# Swapping residues in a nanobody against ribonuclease VapC

The target is VapC, a bacterial ribonuclease. Its site is a mostly helical surface where acidic side chains border a hydrophobic patch.

Target sequence: MAVKHCLDSNVLVYAFSKAPRDAAKARVAREWIAREDWGVTVQVLQEFYVNAVRTPHELGHDDALAMIEEIAGSRPVGVIDLPLMRHALQLKNRYRIAYWDAAVIAGARRLGASVLVSEDLAHGQDYGGVRVLNPFSPA

Starting nanobody: EVQLVESGGGLVQAGGSLGLSCSASGLTVSKKSMGWYRQAPGKQREFVARIFSKGLLLYADTVKGRFTISRDNAKNTVYLQMNSLKPEDTAVYYCSSYNSDGGSYWGQGTLVTVSS

Predicted complex (target, then binder):
Amino acid sequence: MAVKHCLDSNVLVYAFSKAPRDAAKARVAREWIAREDWGVTVQVLQEFYVNAVRTPHELGHDDALAMIEEIAGSRPVGVIDLPLMRHALQLKNRYRIAYWDAAVIAGARRLGASVLVSEDLAHGQDYGGVRVLNPFSPA
Amino acid sequence: EVQLVESGGGLVQAGGSLGLSCSASGLTVSKKSMGWYRQAPGKQREFVARIFSKGLLLYADTVKGRFTISRDNAKNTVYLQMNSLKPEDTAVYYCSSYNSDGGSYWGQGTLVTVSS
């Protein structure tokens, strides 16, 4: 199913943060997760798991797994295959970005999303029809 | 052997309240993500609420502000407090948890009927 937004893994990670310094970002992240117009790719879920179980987040295997399964049961999850990797390589070469950033953007296009919600890429930048929205930055 | 046993279901008038319990054995609720789901006749099972091991709470949009999930770690029990009940909340309510490899444990369910 096509969705307007693709969430990057950092949004999912912030939703679980209990650090006082992250309180505002955690609230924003939880508001995004509550929406029904977003999807992710398998890459986003993989990155979420790896980051969520590391310090300082230290979510734990079972909580990370439960979040992954809840998302997979309720949101579109885009697969990763060779055509997607080829698209990511084209984006990487065209925009001179890191491969994994290009792969998230290619995944967003696979979902039909026009917006990638992420802290890590330049807010407002368009990558082949996918615009980055940093939900933690003032407009 | 993991067992999840729901209780507290019954008949309640619209606008009323009802508390559900899920007693667990074979797992420790404080170390697991615990969830409530419901299934109305002829419909697919739907998510209601979840409490994660680390304390994060998630609710379906249809129950936000009316339902509260909680747990008592000493009793190894998860609760669902349901307020402002509507006829649309009529369903069998199931307690659930994921095992560490992604499968699911389910209780037998408890019926909640909300009358007009």

Nothing here is measured in the laboratory: structures and binding effects are all computed predictions. Residues are numbered sequentially along each chain, not by an antibody scheme.

At the start, the binder's Lys32 forms a salt bridge with target Asp62, while its Arg50 and Tyr37 meet target Glu70 through a salt bridge and a hydrogen bond, respectively. Each mutant is made from, and compared with, the baseline, meaning the best design so far.

1. Should Gly102→Ala go into affinity maturation? No; predicted binding falls sharply. This CDR3 glycine only grazes target Leu65 and Glu69, yet the mutant has no reliable placement. Such faint contacts do not explain the loss; perhaps the loop needs glycine's backbone freedom.

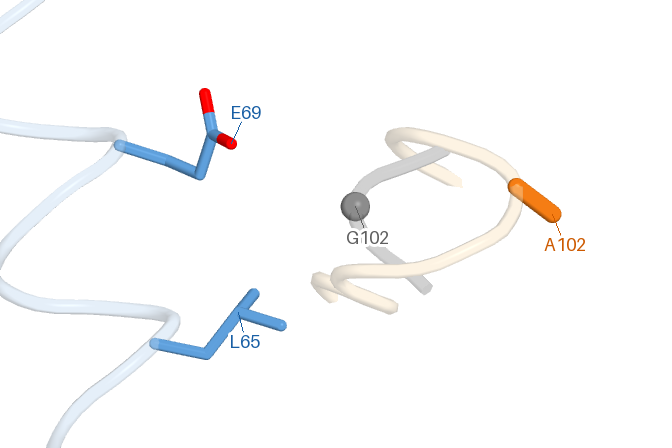
Gly102→Ala overlaid on the baseline pose near target Leu65 and Glu69, with the old residue gray, the new orange and the target's blue. Each close-up shows one of several predicted models, with close polar atoms joined by dashes; some don't hold up in repeat predictions, and the text doesn't count them.

2. Does Phe52→Asn strengthen binding? No, it is predicted to get much weaker. The CDR2 ring lies against target Phe16, Asp63, Ala66 and Met67, and without it the docking is uncertain. A small polar amide probably cannot cover this largely hydrophobic patch.

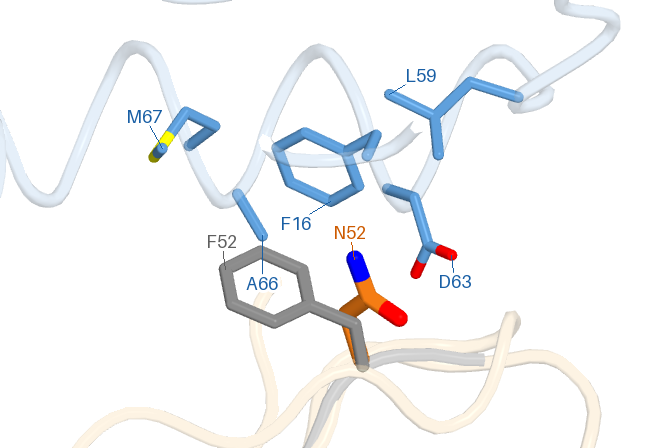
Phe52→Asn overlaid on the baseline pose, with target Phe16, Asp63, Ala66 and Met67.

3. After Lys54→Tyr, does predicted binding go down? Yes, it does. This CDR2 lysine makes backbone hydrogen bonds to target Lys18 and Asp63 and rests on Leu59. The mutant cannot be placed dependably, perhaps because a bulky ring fits this turn poorly.

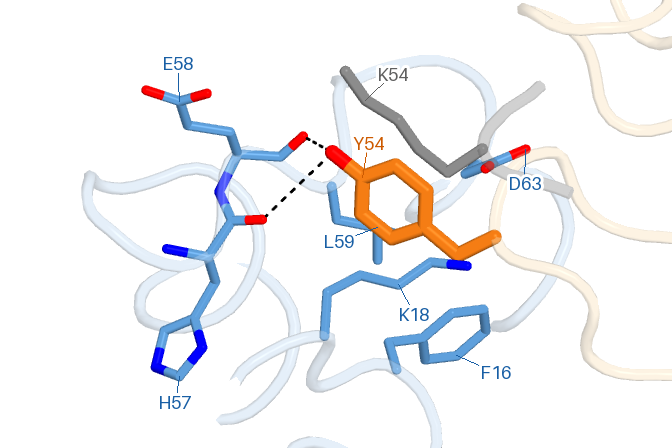
Lys54→Tyr beside target Lys18, Leu59 and Asp63.

4. Does Ser53→Gln + Tyr98→Asp + Ser100→Leu weaken or strengthen the association? It greatly weakens it in the model, leaving no clear binding mode. In the baseline, binder Ser53 hydrogen-bonds to target Asp63, and binder Ser100 to His61 and Asp62. CDR3's Tyr98 covers target Ala66 and Glu69 and hydrogen-bonds to Glu70. Those glutamates may repel an aspartate, though no single swap can be blamed.

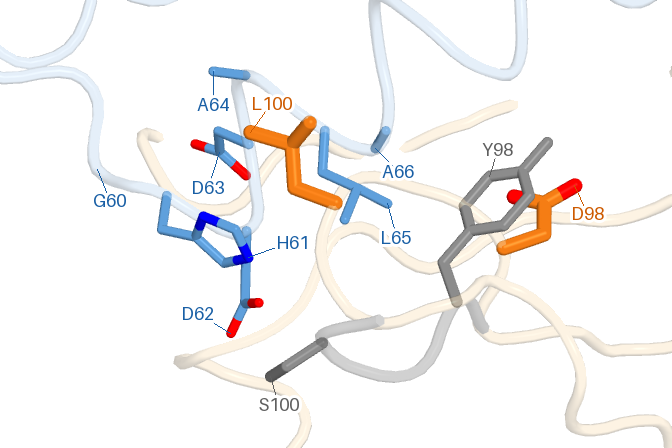
Tyr98→Asp + Ser100→Leu overlaid on the baseline pose, with target His61, Asp62 and Ala66.

5. Is Phe52→His + Tyr98→Met + Ser100→Arg worth carrying forward? No; it is predicted to undermine binding severely, and no trustworthy complex emerges. It replaces both rings that flank target Ala66 and the serine bonded to target Asp62, so the individual costs cannot be separated.

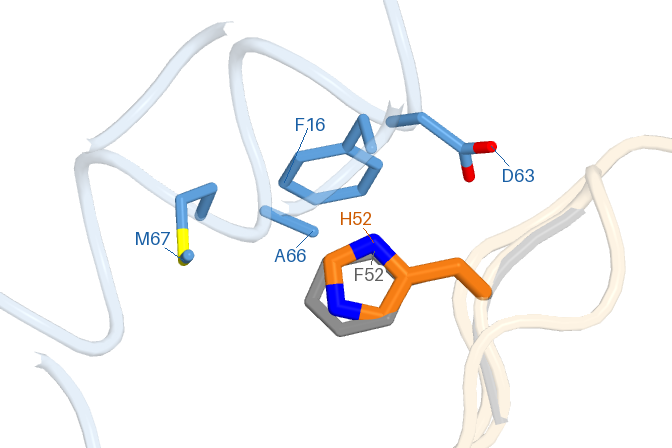
Phe52→His overlaid on the baseline pose, with target Phe16, Asp63, Ala66 and Met67.

6. Does Lys54→Asn strengthen binding? Yes, predicted binding improves, and this mutant becomes the baseline. Asparagine keeps the backbone hydrogen bonds to target Lys18 and Asp63, and leans on Lys18 instead of Leu59. A compact, neutral side chain plausibly sits more easily beside that target lysine than another positive charge or a large ring.

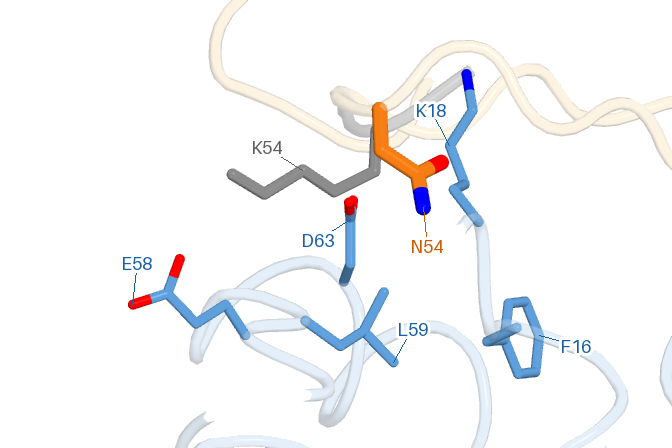
Lys54→Asn beside target Lys18, Leu59 and Asp63.

7. After Asn54→Tyr + Gly55→Asn + Tyr98→Asn, does binding go down? Yes, steeply, by prediction, and the pose becomes doubtful. Binder Gly55 only brushes target Lys18, but Asn54 bonds to it and Tyr98 bonds to target Glu70. Tyrosine at 54 is already unfavorable alone and may contribute here.

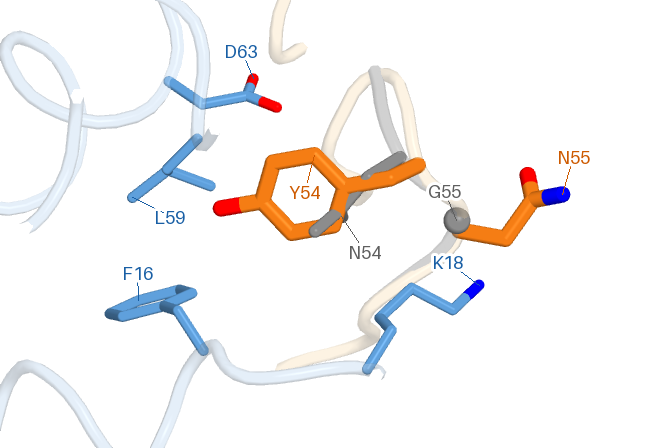
Asn54→Tyr + Gly55→Asn overlaid on the baseline pose, with target Phe16, Lys18, Leu59 and Asp63.

8. Does Phe52→Gly + Tyr98→His + Asn99→His weaken or strengthen the association? The computed association is far weaker, with no settled arrangement. Binder Asn99 hardly reaches target Leu65, so losing the Phe52 ring and shrinking Tyr98 are the likelier causes, although neither is isolated.

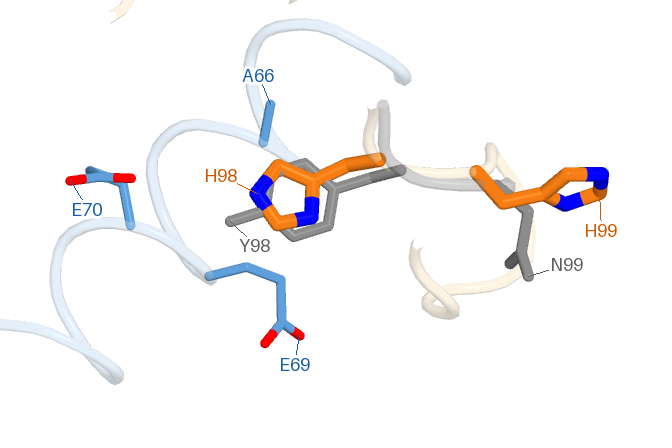
Tyr98→His + Asn99→His near target Ala66, Glu69 and Glu70.

9. Should Tyr98→Met alone go into affinity maturation? No; it is expected to reduce binding. Methionine still lies against target Ala66 and Glu69 and adds Leu65, but the hydrogen bond to Glu70 disappears. Extra packing apparently cannot replace tyrosine's ring and hydroxyl.

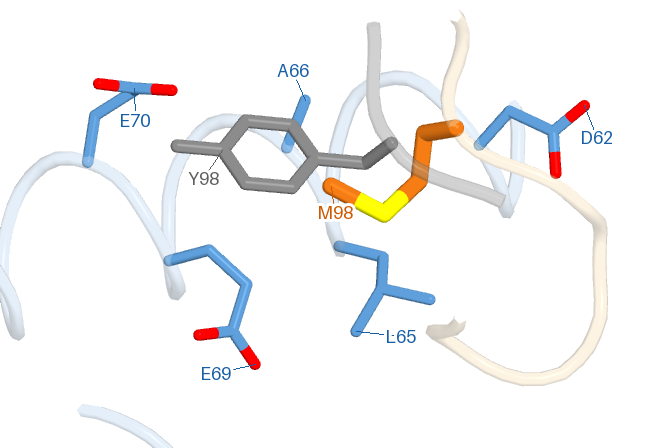
Tyr98→Met beside target Leu65, Ala66, Glu69 and Glu70.

10. Does Phe52→Ile strengthen binding? No, modelled binding gets weaker. Isoleucine keeps target Asp63 and Met67 but loses Phe16 and Ala66, and binder Asn54 loses its backbone bond to Asp63. Binder Arg50 and Leu58 pick up target Met67 and Phe16, respectively, which seems too little to replace a broad, flat ring.

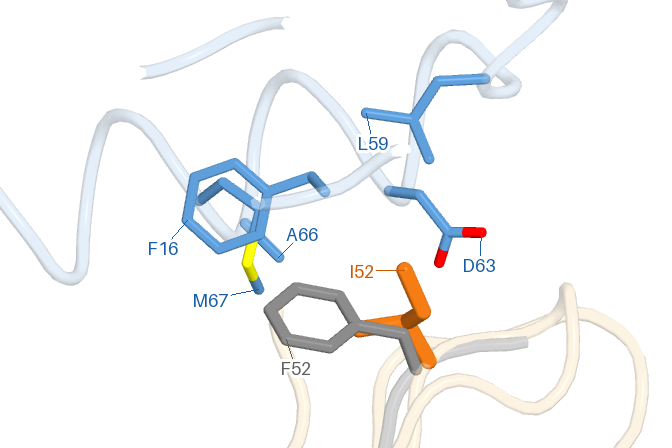
Phe52→Ile among target Phe16, Asp63, Ala66 and Met67.

11. After Tyr98→Met + Ser100→Ala + Asp101→Tyr, does predicted binding go down? Yes, it drops. Binder Met98 again trades the bond to target Glu70 for contact with Leu65. Binder Ala100 retains the backbone bond to target His61 but has no hydroxyl for Asp62, and position 101 skims target Leu65 either way. The two missing hydrogen bonds are plausible causes.

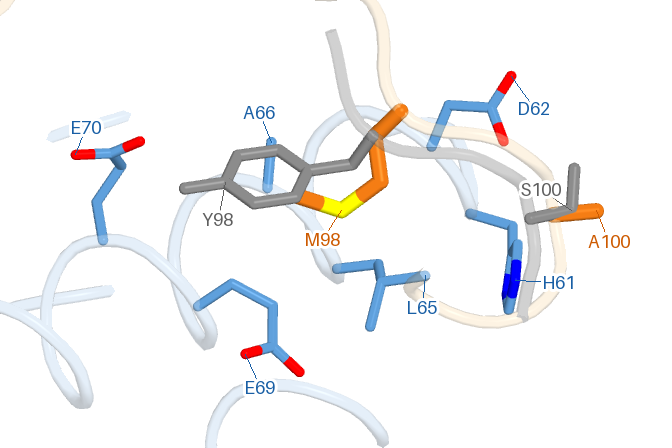
Tyr98→Met + Ser100→Ala beside target His61, Asp62, Leu65 and Glu70.

12. Does Phe52→Trp weaken or strengthen the association? It is predicted to weaken it greatly. The fit against target Phe16, Asp63, Ala66 and Met67 gives way to uncertain docking. Being aromatic is apparently not enough, and the double ring may be too large.

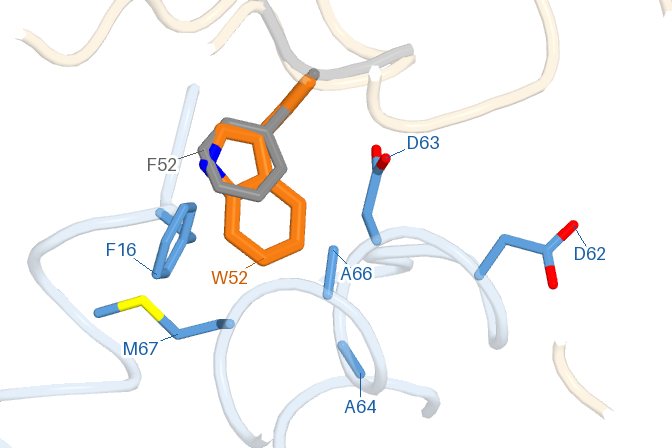
Phe52→Trp overlaid on the baseline pose, with target Phe16, Asp63, Ala66 and Met67.

13. Should Tyr98→Lys be carried forward? No; computed binding suffers badly, and the nanobody finds no convincing position. Lysine might seem a natural partner for target Glu69 and Glu70, but charge seems a poor substitute for a ring that covers Ala66 and Glu69 while bonding to Glu70.

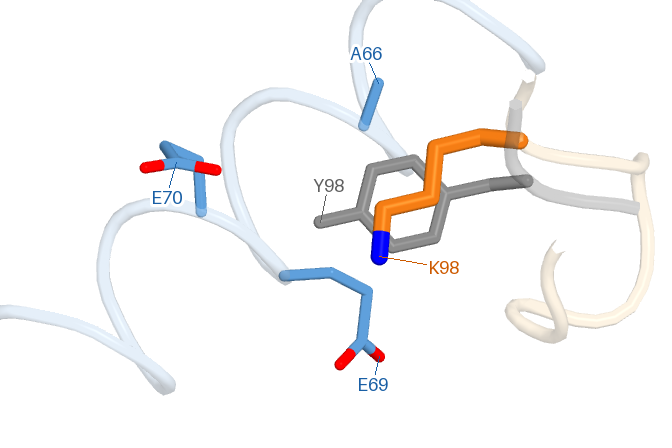
Tyr98→Lys beside target Ala66, Glu69 and Glu70.

14. Does Leu56→Thr strengthen binding? Yes, the predicted gain is large, and the swap joins Asn54 in the baseline. Both side chains at this CDR2 position rest on target Phe16, so the visible changes lie elsewhere. Binder Asn54 gains a hydrogen bond to the Phe16 backbone and shifts its packing from target Lys18 to Leu59. Binder Tyr37 settles against target Glu70, and binder Asp61 no longer sits close to the like-charged target Glu36. The smaller residue may let the whole nanobody seat better.

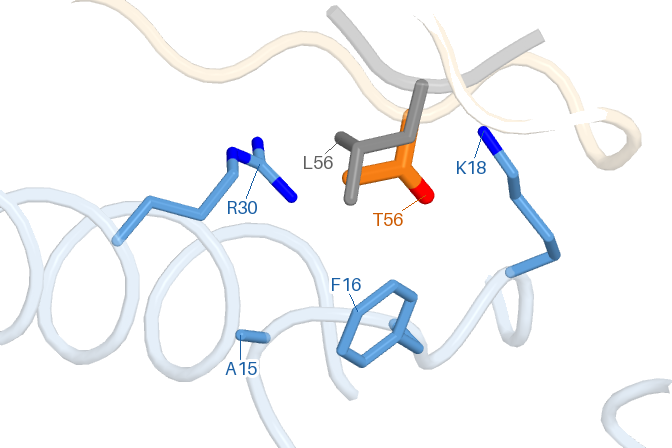
Leu56→Thr near target Ala15, Phe16, Lys18 and Arg30.

15. After Met34→Ile + Phe52→Tyr + Leu57→Ile, does predicted binding go down? No, it rises, and all three swaps enter the baseline. Binder Tyr52 keeps phenylalanine's partners, position 34 in CDR1 has no lasting target contact, and position 57 still only grazes target Arg30. Binder Arg50 and Tyr98 now press against target Glu70, while Phe47 leaves it. Binder Asn54 loses its backbone bond to target Lys18, and binder Leu58 loses contact with Met67. These shifts do not reveal which swap helps.

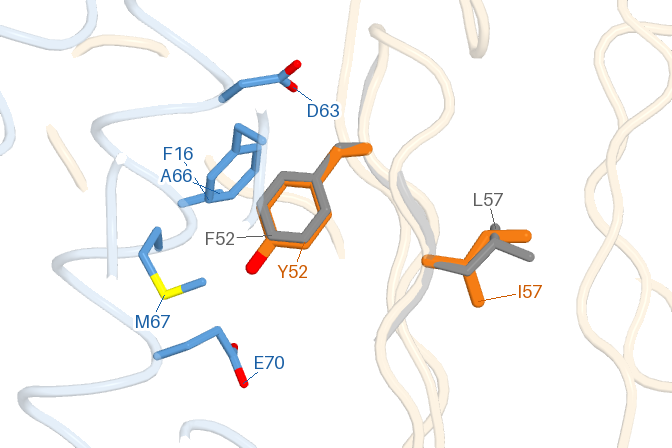
Phe52→Tyr + Leu57→Ile with target Phe16, Asp63, Ala66, Met67 and Glu70.

16. Does Tyr52→Arg + Tyr59→Phe + Asn99→Arg weaken or strengthen the association? It weakens it sharply in the model, leaving the pose unresolved. Binder Tyr59 has only marginal contact with target Ala34, as does binder Asn99 with Asp62 and Leu65. Putting a charge on the hydrophobic patch at position 52 is the natural suspect, though it is not tested alone.

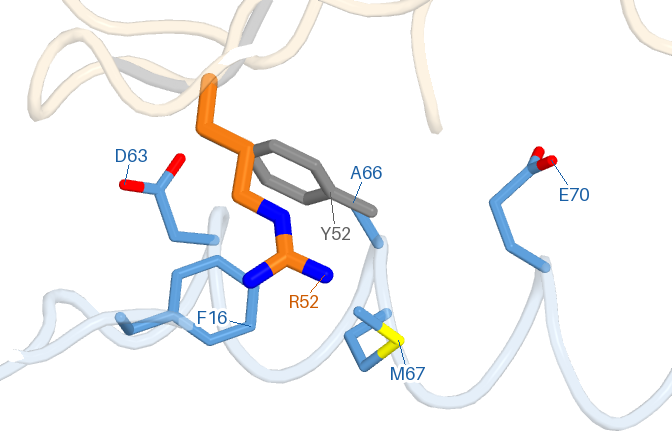
Tyr52→Arg overlaid on the baseline pose, with target Phe16, Asp63, Ala66 and Met67.

The best design is mutant 15, carrying Met34→Ile + Phe52→Tyr + Lys54→Asn + Leu56→Thr + Leu57→Ile. It is predicted to bind far better than the starting nanobody, through a confidently modelled interface.

Final sequence: EVQLVESGGGLVQAGGSLGLSCSASGLTVSKKSIGWYRQAPGKQREFVARIYSNGTILYADTVKGRFTISRDNAKNTVYLQMNSLKPEDTAVYYCSSYNSDGGSYWGQGTLVTVSS

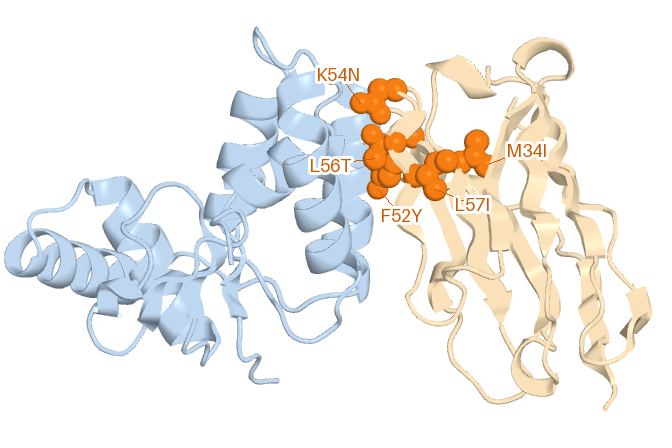
The final complex, with the target pale blue, the binder pale orange and the changed side chains as orange spheres.

What does VapC want from a binder? The predictions favor a six-membered aromatic ring, Phe or Tyr, at binder position 52 over target Phe16, Ala66 and Met67, and a tyrosine at 98 that both packs and hydrogen-bonds to target Glu70. They also favor compact, neutral, polar residues in CDR2: Asn at 54 and Thr at 56. Around these, the target's acids keep their partners, Asp62 with binder Lys32 and Ser100, Asp63 with binder Ser53, and Glu70 with binder Tyr37 and Arg50.

The predictions argue against smaller side chains or tryptophan at 52, tyrosine at 54, methionine or lysine at 98, and even alanine in place of Gly102. Although the site is acidic, every mutant that adds a lysine or arginine is predicted to bind far worse. Each also gives up a key ring, so avoid trading those rings for charge.